User: My target is a DUF2795 domain-containing protein from Gammaproteobacteria, and my binder is a nanobody.

Target: MTQGIGGKSPATITPYLKGIDFPANREMLVDQARGNGADSSVIETIGKLPDKDYENMADVMACYSET

Starting nanobody: QVQLQESGGGLVQAGGSLTLSCAVSGLTGSLEMMGWFRQAPGKEREFVAAILWIDGDTYYTDSVKGRFTISRDNAKNTVFLQMNSLKPEDTAVYYCAALLLRRDPSSGELVAQLYWGQGTQVTVSS

The predicted pose of the binder on its target:
């Protein structure tokens, strides 16, 4: 997948978390996304998650249900 | 307007099978994940299964592994839950969920939101 030069990344999160070892907390999710080349908007979106231990990717994504 | 439409619920005998489906309409962003949750009377809503939309990876709660299969039809923005070997403890209202991401065109900010269907009842009699 090629990121555009001078543009923002696609509106997606999950490819940037590939390779994460669960259980994982918020800091580990952020670190994984940085290591996978996520830009600041993706990092910020992950940073909005509650700081808890997540059991799998679906657990992470379900936490976006909260306002 | 994003809407999720579930179907396929009903009454079935233990050991039987049902297929649930859920279609998303009114997309205003990228579909990241779809999944199923369930809620039995007097209990909290619990995760059942999910599929990541981009790569198709699947996740299941332990109690349904080997019995339930989640799948998708990308062209129709539809997720399916094949439920086999049903047990009375599977009785619940099943809710479809979809996680969407979009960029706010004015700020460029990435906005994530999870949408829910209204639920479909599954009842498994012994």
């Amino acid at each position: 997948m090629t990121q555009g030069i001078g543009g923002k990344s696609p509106a997606t999160i999950t490819p940037y978390l590939k390779g994460i070892d669960f259980p994982a907390n918020r800091e580990m999710l952020v670190d994984q996304a940085r290591g996978n080349g996520a830009d600041s908007s993706v990092i910020e979106t992950i940073g909005k998650l509650p700081d808890k231990d997540y059991e799998n990717m679906a657990d992470v994504m379900a936490c976006y249900s909260e306002t | 307007q994003v809407q999720l439409q579930e179907s396929g619920g009903g009454l079935v005998q233990a050991g039987g099978s049902l297929t649930l489906s859920c279609a998303v309409s009114g997309l205003t962003g990228s579909l990241e994940m779809m999944g199923w949750f369930r809620q039995a009377p007097g209990k909290e809503r619990e995760f059942v299964a999910a599929i990541l939309w981009i790569d198709g990876d699947t996740y299941y709660t332990d109690s349904v592994k080997g019995r339930f299969t989640i799948s998708r039809d990308n062209a129709k923005n539809t997720v399916f839950l094949q439920m086999n070997s049903l047990k009375p403890e599977d009785t619940a209202v099943y809710y479809c969920a979809a996680l969407l991401l979009r960029r706010d065109p004015s700020s460029g900010e990435l906005v994530a939101q999870l949408y829910w269907g209204q639920g479909t009842q599954v009842t498994v009699s012994s």

What is the site like?

Advisor: It includes a target loop at Pro10 to Thr12, the helical Ile13 to Pro15, and further helical surface bearing Lys48, Met57, Met61 and Tyr64. Numbering is sequential along each chain, not by an antibody scheme. All structures and outcomes here are computed rather than measured.

User: Classify the nanobody mutant Glu32 to Arg with Leu99 to Ile as affinity-enhancing, affinity-reducing or neutral.

Advisor: Affinity-reducing, by prediction. Glu32 in CDR1 hydrogen-bonds to target Thr12, Thr14 and nearby backbone, while Leu99 in CDR3 lies against target Met61 and Tyr64. The mutant has no reliable pose, but arginine probably cannot replace glutamate as a hydrogen-bond acceptor.

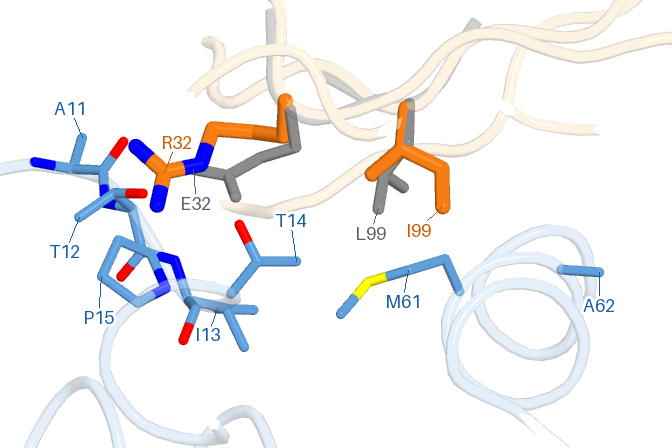
Glu32 to Arg and Leu99 to Ile on the earlier pose, with old side chains gray, new ones orange and target residues, including Thr14 and Met61, blue. The close-ups each come from a single predicted structure, whose polar contacts are dashed; the text counts only contacts that most of the models share.

User: My colleague thinks Ser30 to Leu with Ala112 to Leu binds more poorly than the starting design. Is that true?

Advisor: No, it is predicted to bind far more strongly, and becomes the working design. In CDR1, Ser30's hydrogen bond to the target's Ala11 backbone gives way to leucine packing against target Gln3, Ile5, Ala11 and Thr12. In CDR3, Leu112 keeps target Tyr64 and adds Thr45. Extra nonpolar burial may explain the gain, though neither mutation is isolated and the pose shifts, breaking binder Asp55's salt bridge to target Lys18.

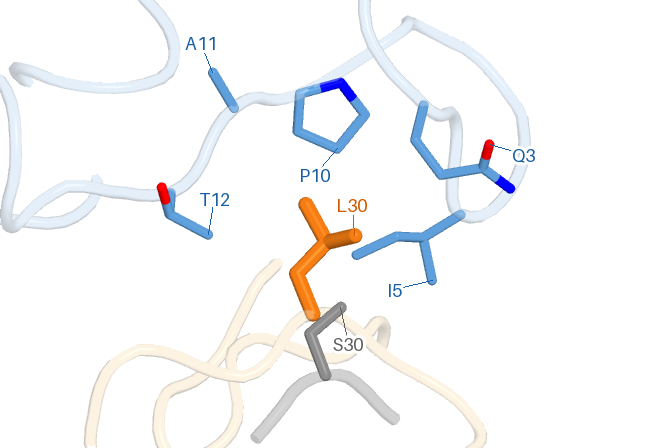
Ser30 to Leu beside target Gln3, Ile5, Ala11 and Thr12.

User: Could Leu52 to Glu with Leu114 to Met weaken the interaction?

Advisor: Unlikely; the pair is predicted to strengthen it, and both carry forward. Position 52 in CDR2 still meets target Met57, and 114 in CDR3 still meets target Met61, Tyr64 and Ser65. Those unchanged partners explain little, though new contacts from framework Phe37 and Arg45 to target Ser65 may help.

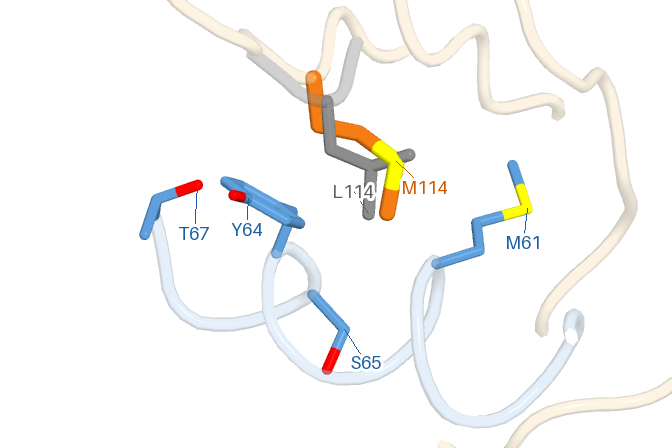
Leu114 to Met beside target Met61, Tyr64 and Ser65.

User: If Leu30 to Arg and Tyr59 to Val were adopted, would they be worth keeping?

Advisor: No, predicted binding declines sharply, leaving no dependable pose. Arginine puts charge where Leu30 rests against target Ile5, Ala11 and Thr12. Valine shrinks the CDR2 side chain covering target Asn56 to Ala58. Either could spoil the fit.

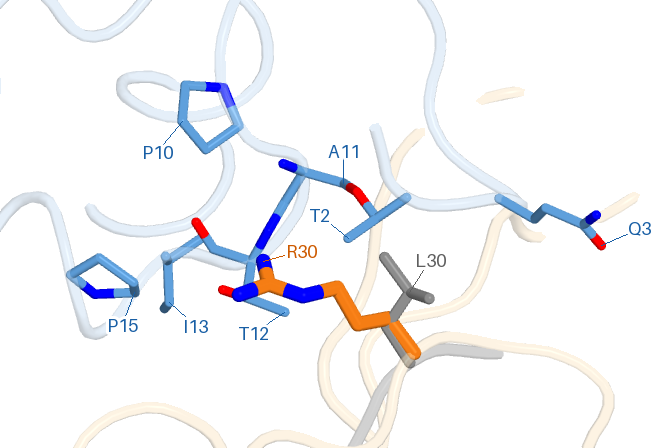
Leu30 to Arg on the earlier pose, near target Pro10, Ala11 and Thr12.

User: How would you classify Leu99 to Ile with Leu101 to Asp?

Advisor: Strongly affinity-reducing in the prediction, with the pose unresolved. Isoleucine's earlier branching may fit poorly against target Met61 and Tyr64. Leu101 in CDR3 only grazes the target around Ala11 to Ile13, but aspartate there might partly bury an unpaired charge.

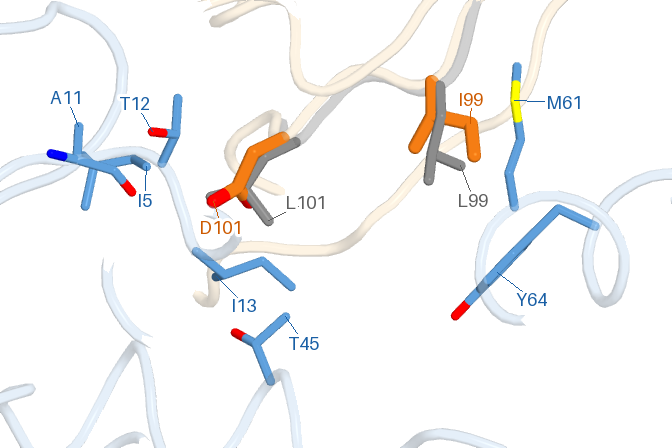
Leu99 to Ile and Leu101 to Asp on the earlier pose, near target Ile13, Met61 and Tyr64.

User: My colleague expects poorer binding from Glu32 to Met with Met114 to Gln. Do you agree?

Advisor: Yes, predicted binding is far poorer, and no clear pose emerges. Methionine presumably forfeits Glu32's hydrogen bonds to target Ile13 and Thr14, while glutamine brings a polar amide against target Met61 and Tyr64.

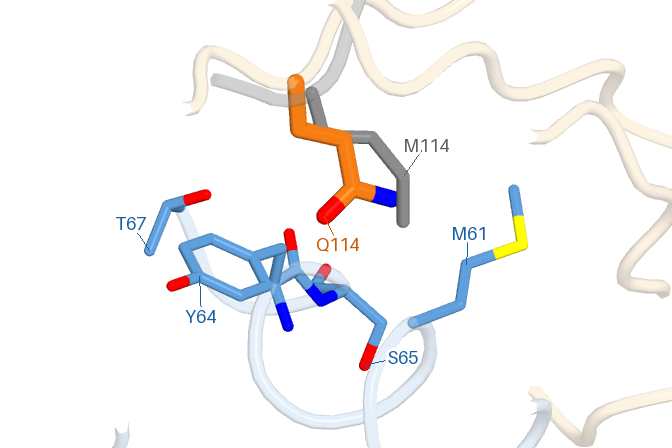
Met114 to Gln on the earlier pose, near target Met61, Tyr64 and Ser65.

User: Could Glu32 to Met with Arg103 to His weaken binding?

Advisor: Yes, a large loss is predicted, with no trustworthy pose. Arg103 in CDR3 only brushes target Ile5, so losing Glu32's hydrogen bonds is the likelier cause, though unproven.

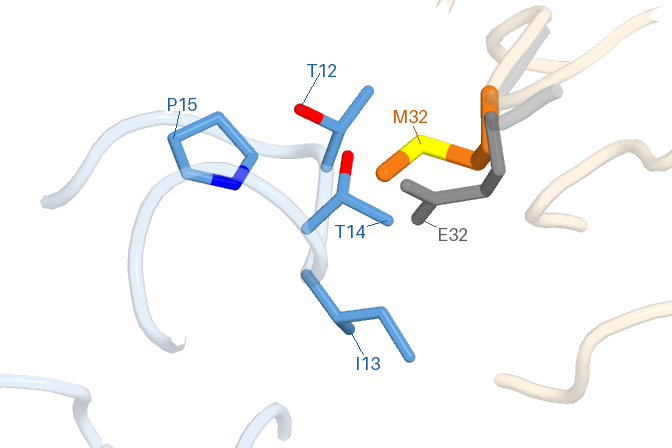
Glu32 to Met on the earlier pose, near target Thr12, Ile13 and Thr14.

User: Would Tyr59 to Asn with Arg102 to Val be worth keeping?

Advisor: Yes, predicted binding improves, and both join the working design. Asn59 keeps target Asn56 and Ala58 but releases Met57, while CDR3 position 102 has no lasting target contact either way. Elsewhere, binder Met33 gains target Thr14, and binder Leu112 loses target Ile13 and Thr45. These exchanges offer no clear explanation.

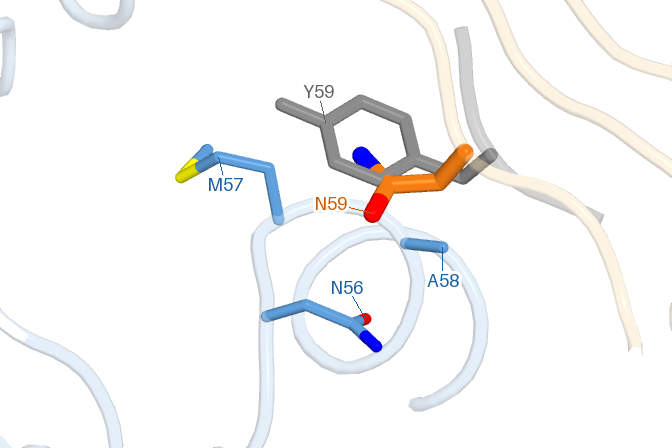
Tyr59 to Asn beside target Asn56, Met57 and Ala58.

User: Is Leu31 to Trp with Leu110 to Met enhancing, reducing or neutral?

Advisor: It reduces predicted affinity. Either residue at CDR1 position 31 only skims target Thr12. Met110 in CDR3 keeps the backbone hydrogen bond to target Lys48 but loses leucine's contact with target Pro10, a plausible cost.

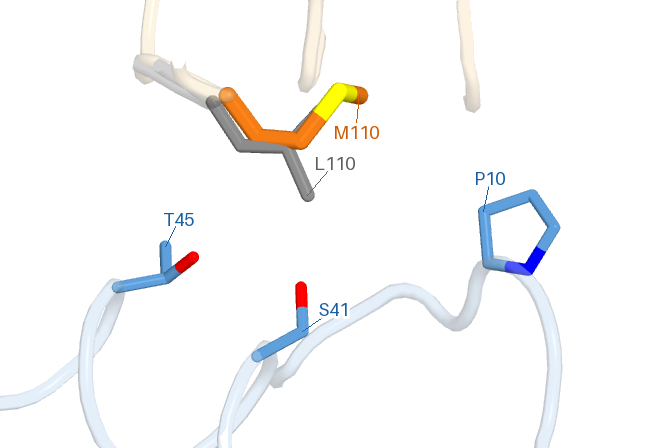
Leu110 to Met beside target Pro10, Ser41 and Thr45.

User: Does Leu31 to His with Glu52 to Trp bind more poorly, as my colleague suspects?

Advisor: Yes, far more poorly by prediction, without a settled pose. Leu31 hardly engages target Thr12, so I suspect the bulky tryptophan, which may crowd target Met57 where Glu52 fits.

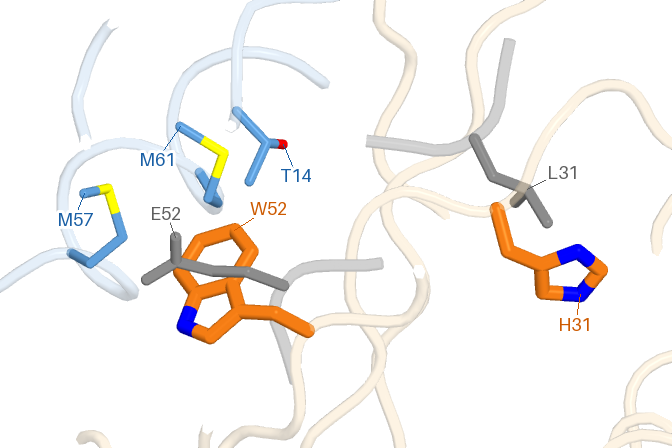
Glu52 to Trp and Leu31 to His, with target Thr14, Met57 and Met61.

User: Could Glu52 to Phe with Asn59 to Tyr weaken the interaction?

Advisor: Yes, it is expected to weaken greatly, and its pose is uncertain. Two rings replace smaller polar side chains against target Asn56 to Ala58. Earlier designs accommodate Tyr59, so Phe52 or the combination may overfill this patch.

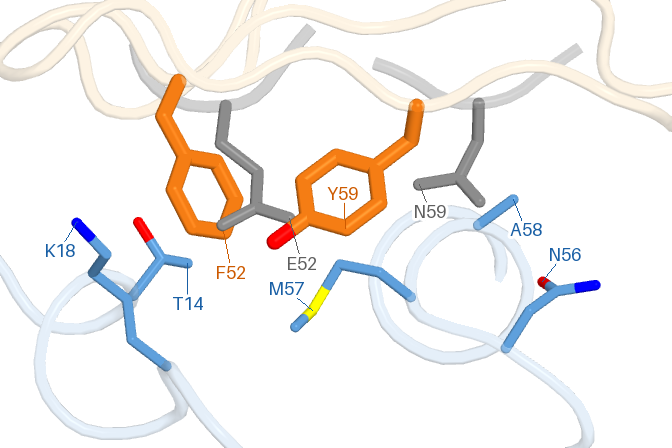
Asn59 to Tyr and Glu52 to Phe near target Asn56, Met57 and Ala58.

User: Would Asn59 to Tyr with Leu112 to Ala be worth adopting?

Advisor: No, computed binding falls steeply, with no convincing pose. Tyrosine restores bulk beside target Asn56 and Ala58, and alanine offers target Tyr64 less nonpolar surface. Each undoes part of an earlier favorable pair, so both may contribute.

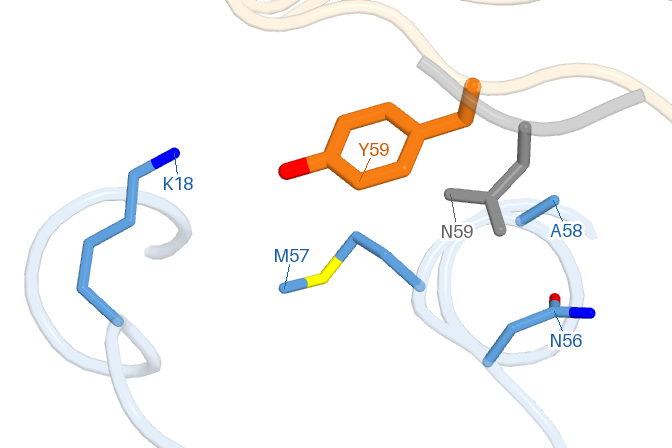
Asn59 to Tyr near target Lys18, Asn56, Met57 and Ala58.

User: Classify Leu101 to Phe with Arg103 to Lys.

Advisor: Strongly affinity-reducing, as modelled. Phe101 presses against target Ile13 and Thr45, where leucine makes only glancing contacts nearby, and Lys103 loses arginine's faint touch on target Pro10. Binder Leu110's backbone hydrogen bond moves from target Lys48 to Thr45, suggesting that the added packing displaces CDR3.

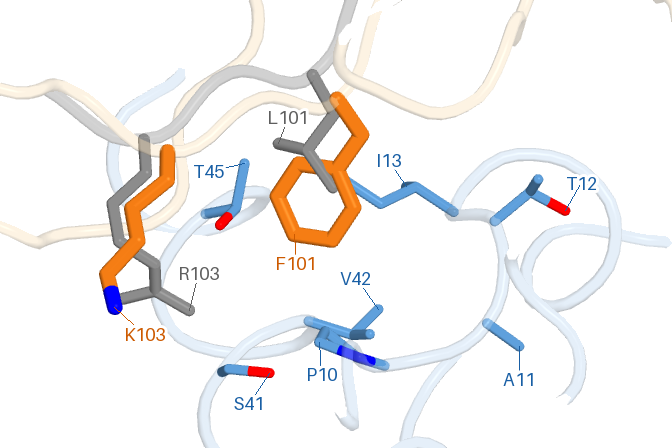
Leu101 to Phe and Arg103 to Lys near target Pro10, Ile13 and Thr45.

User: My colleague thinks Ile54 to Gly with Glu109 to Gln binds more poorly. Your opinion?

Advisor: No, predicted binding is comparable, and the working design stays. Glycine in CDR2 gives up packing on target Pro15, and CDR3's salt bridge to target Lys48 becomes a hydrogen bond. Binder Asp55 regains its salt bridge to target Lys18, perhaps compensating.

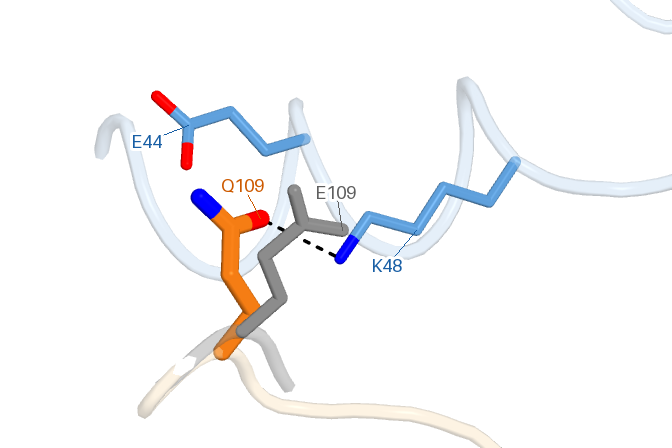
Glu109 to Gln beside target Glu44 and Lys48.

User: Could Glu32 to Ser with Ala50 to Tyr weaken binding?

Advisor: Yes, severely, according to the prediction, which gives no firm pose. Serine is probably too short for Glu32's hydrogen bonds to target Ile13 and Thr14. Tyrosine may also clash where Ala50 in CDR2 just reaches target Ala58 and Met61.

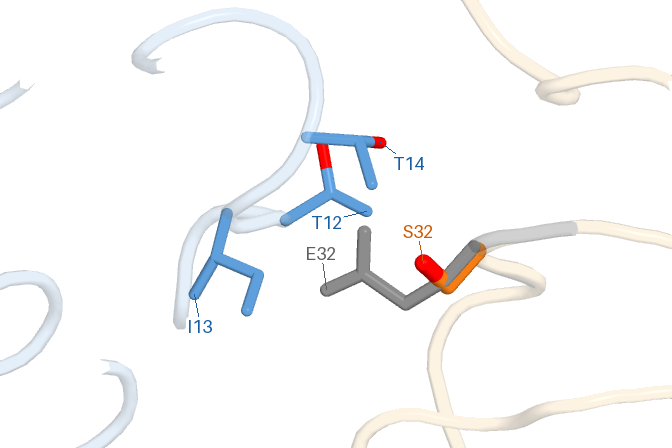
Glu32 to Ser on the earlier pose, near target Thr12, Ile13 and Thr14.

User: If Glu52 to Leu and Met114 to Leu were adopted, should they stay?

Advisor: No, predicted binding declines greatly. Leu52 keeps target Met57 and adds Thr14, while Leu114 retains methionine's partners. The contacts do not explain the loss, but it agrees with the earlier gain from the opposite mutations.

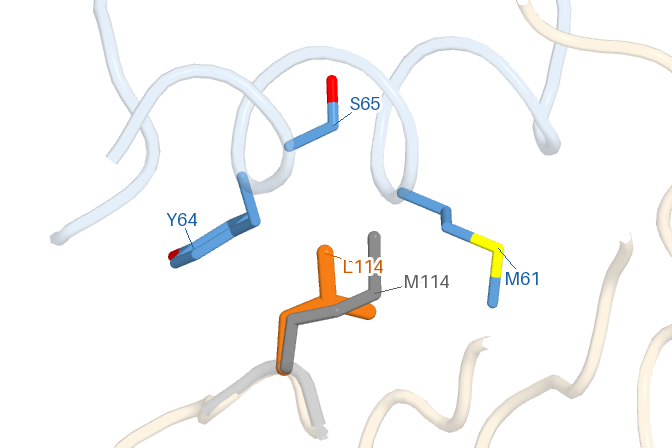
Met114 to Leu beside target Met61, Tyr64 and Ser65.

User: Which class fits Ile54 to Arg with Leu110 to Ile?

Advisor: Affinity-reducing, by a wide predicted margin. Arg54 still meets target Pro15, but binder Met33 loses target Thr14. Ile110 keeps its backbone bond to target Lys48 yet, like methionine, loses target Pro10, suggesting that leucine's shape matters.

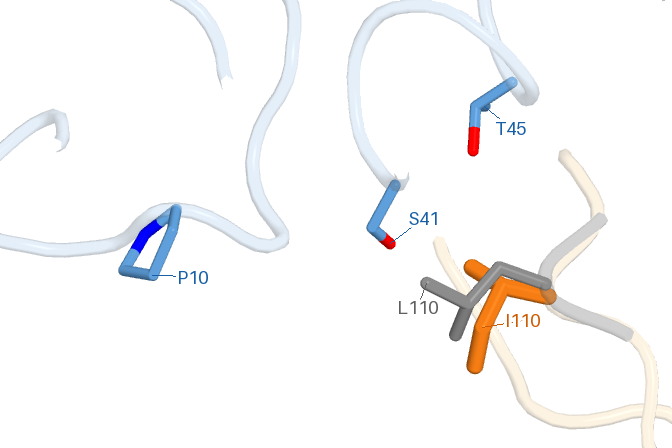
Leu110 to Ile beside target Pro10, Ser41 and Thr45.

User: Is my colleague right to expect poorer binding from Leu112 to Ala with Met114 to Leu?

Advisor: Yes, modelled binding is much poorer, and the nanobody cannot be placed reliably. Both positions contact target Tyr64, and Met114 also covers target Met61 and Ser65. Shorter side chains probably leave this helix less snugly covered.

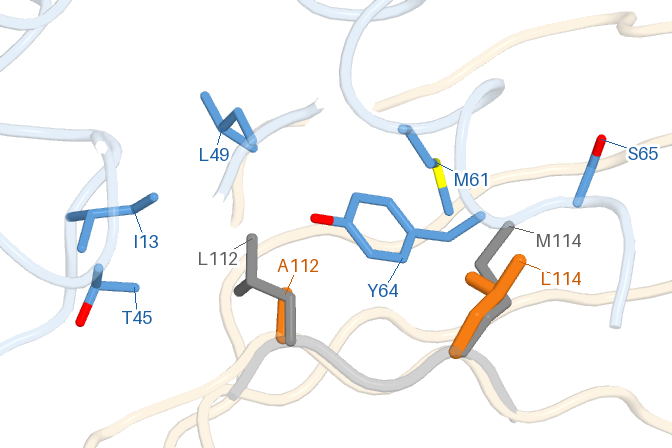
Met114 to Leu and Leu112 to Ala on the earlier pose, near target Met61, Tyr64 and Ser65.

User: Which design is best overall?

Advisor: The working design, with Ser30 to Leu, Leu52 to Glu, Tyr59 to Asn, Arg102 to Val, Ala112 to Leu and Leu114 to Met. It is predicted to bind far better than the start, with a confidently modelled interface.

Final nanobody: QVQLQESGGGLVQAGGSLTLSCAVSGLTGLLEMMGWFRQAPGKEREFVAAIEWIDGDTNYTDSVKGRFTISRDNAKNTVFLQMNSLKPEDTAVYYCAALLLVRDPSSGELVLQMYWGQGTQVTVSS

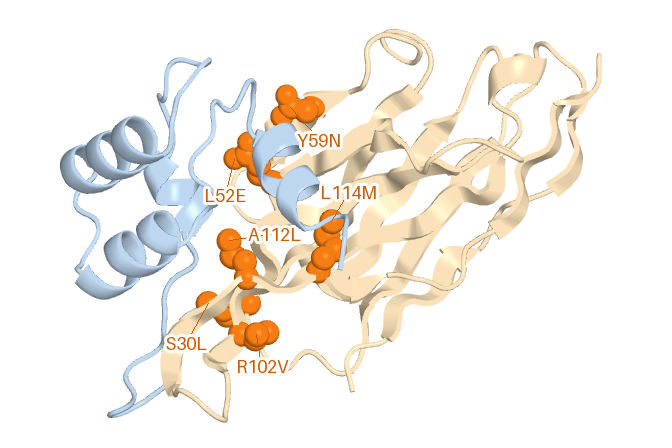
The final complex, with the target pale blue, the binder pale orange and side chains differing from the start as orange spheres.

User: What does this target want from a binder?

Advisor: The predictions favor hydrophobic cover over target Met61, Tyr64 and Ser65, supplied by binder Met33, Phe37, Leu99, Leu112, Met114 and Trp116. Around the target's Pro10 to Thr14, they favor leucines at binder positions 30 and 110, plus the long hydrogen-bond acceptor Glu32. Against target Asn56 to Ala58, they favor the binder's moderately sized, polar Glu52 and Asn59. Binder Ile54 and Glu109 look more negotiable.

They argue against replacing the binder's Glu32, adding charge at 30 or 101, placing rings at 50, 52 or 101, and shrinking 112. Even conservative swaps at 99, 110 and 114 deserve caution. Because the mutations come in pairs, each single-position preference remains an inference.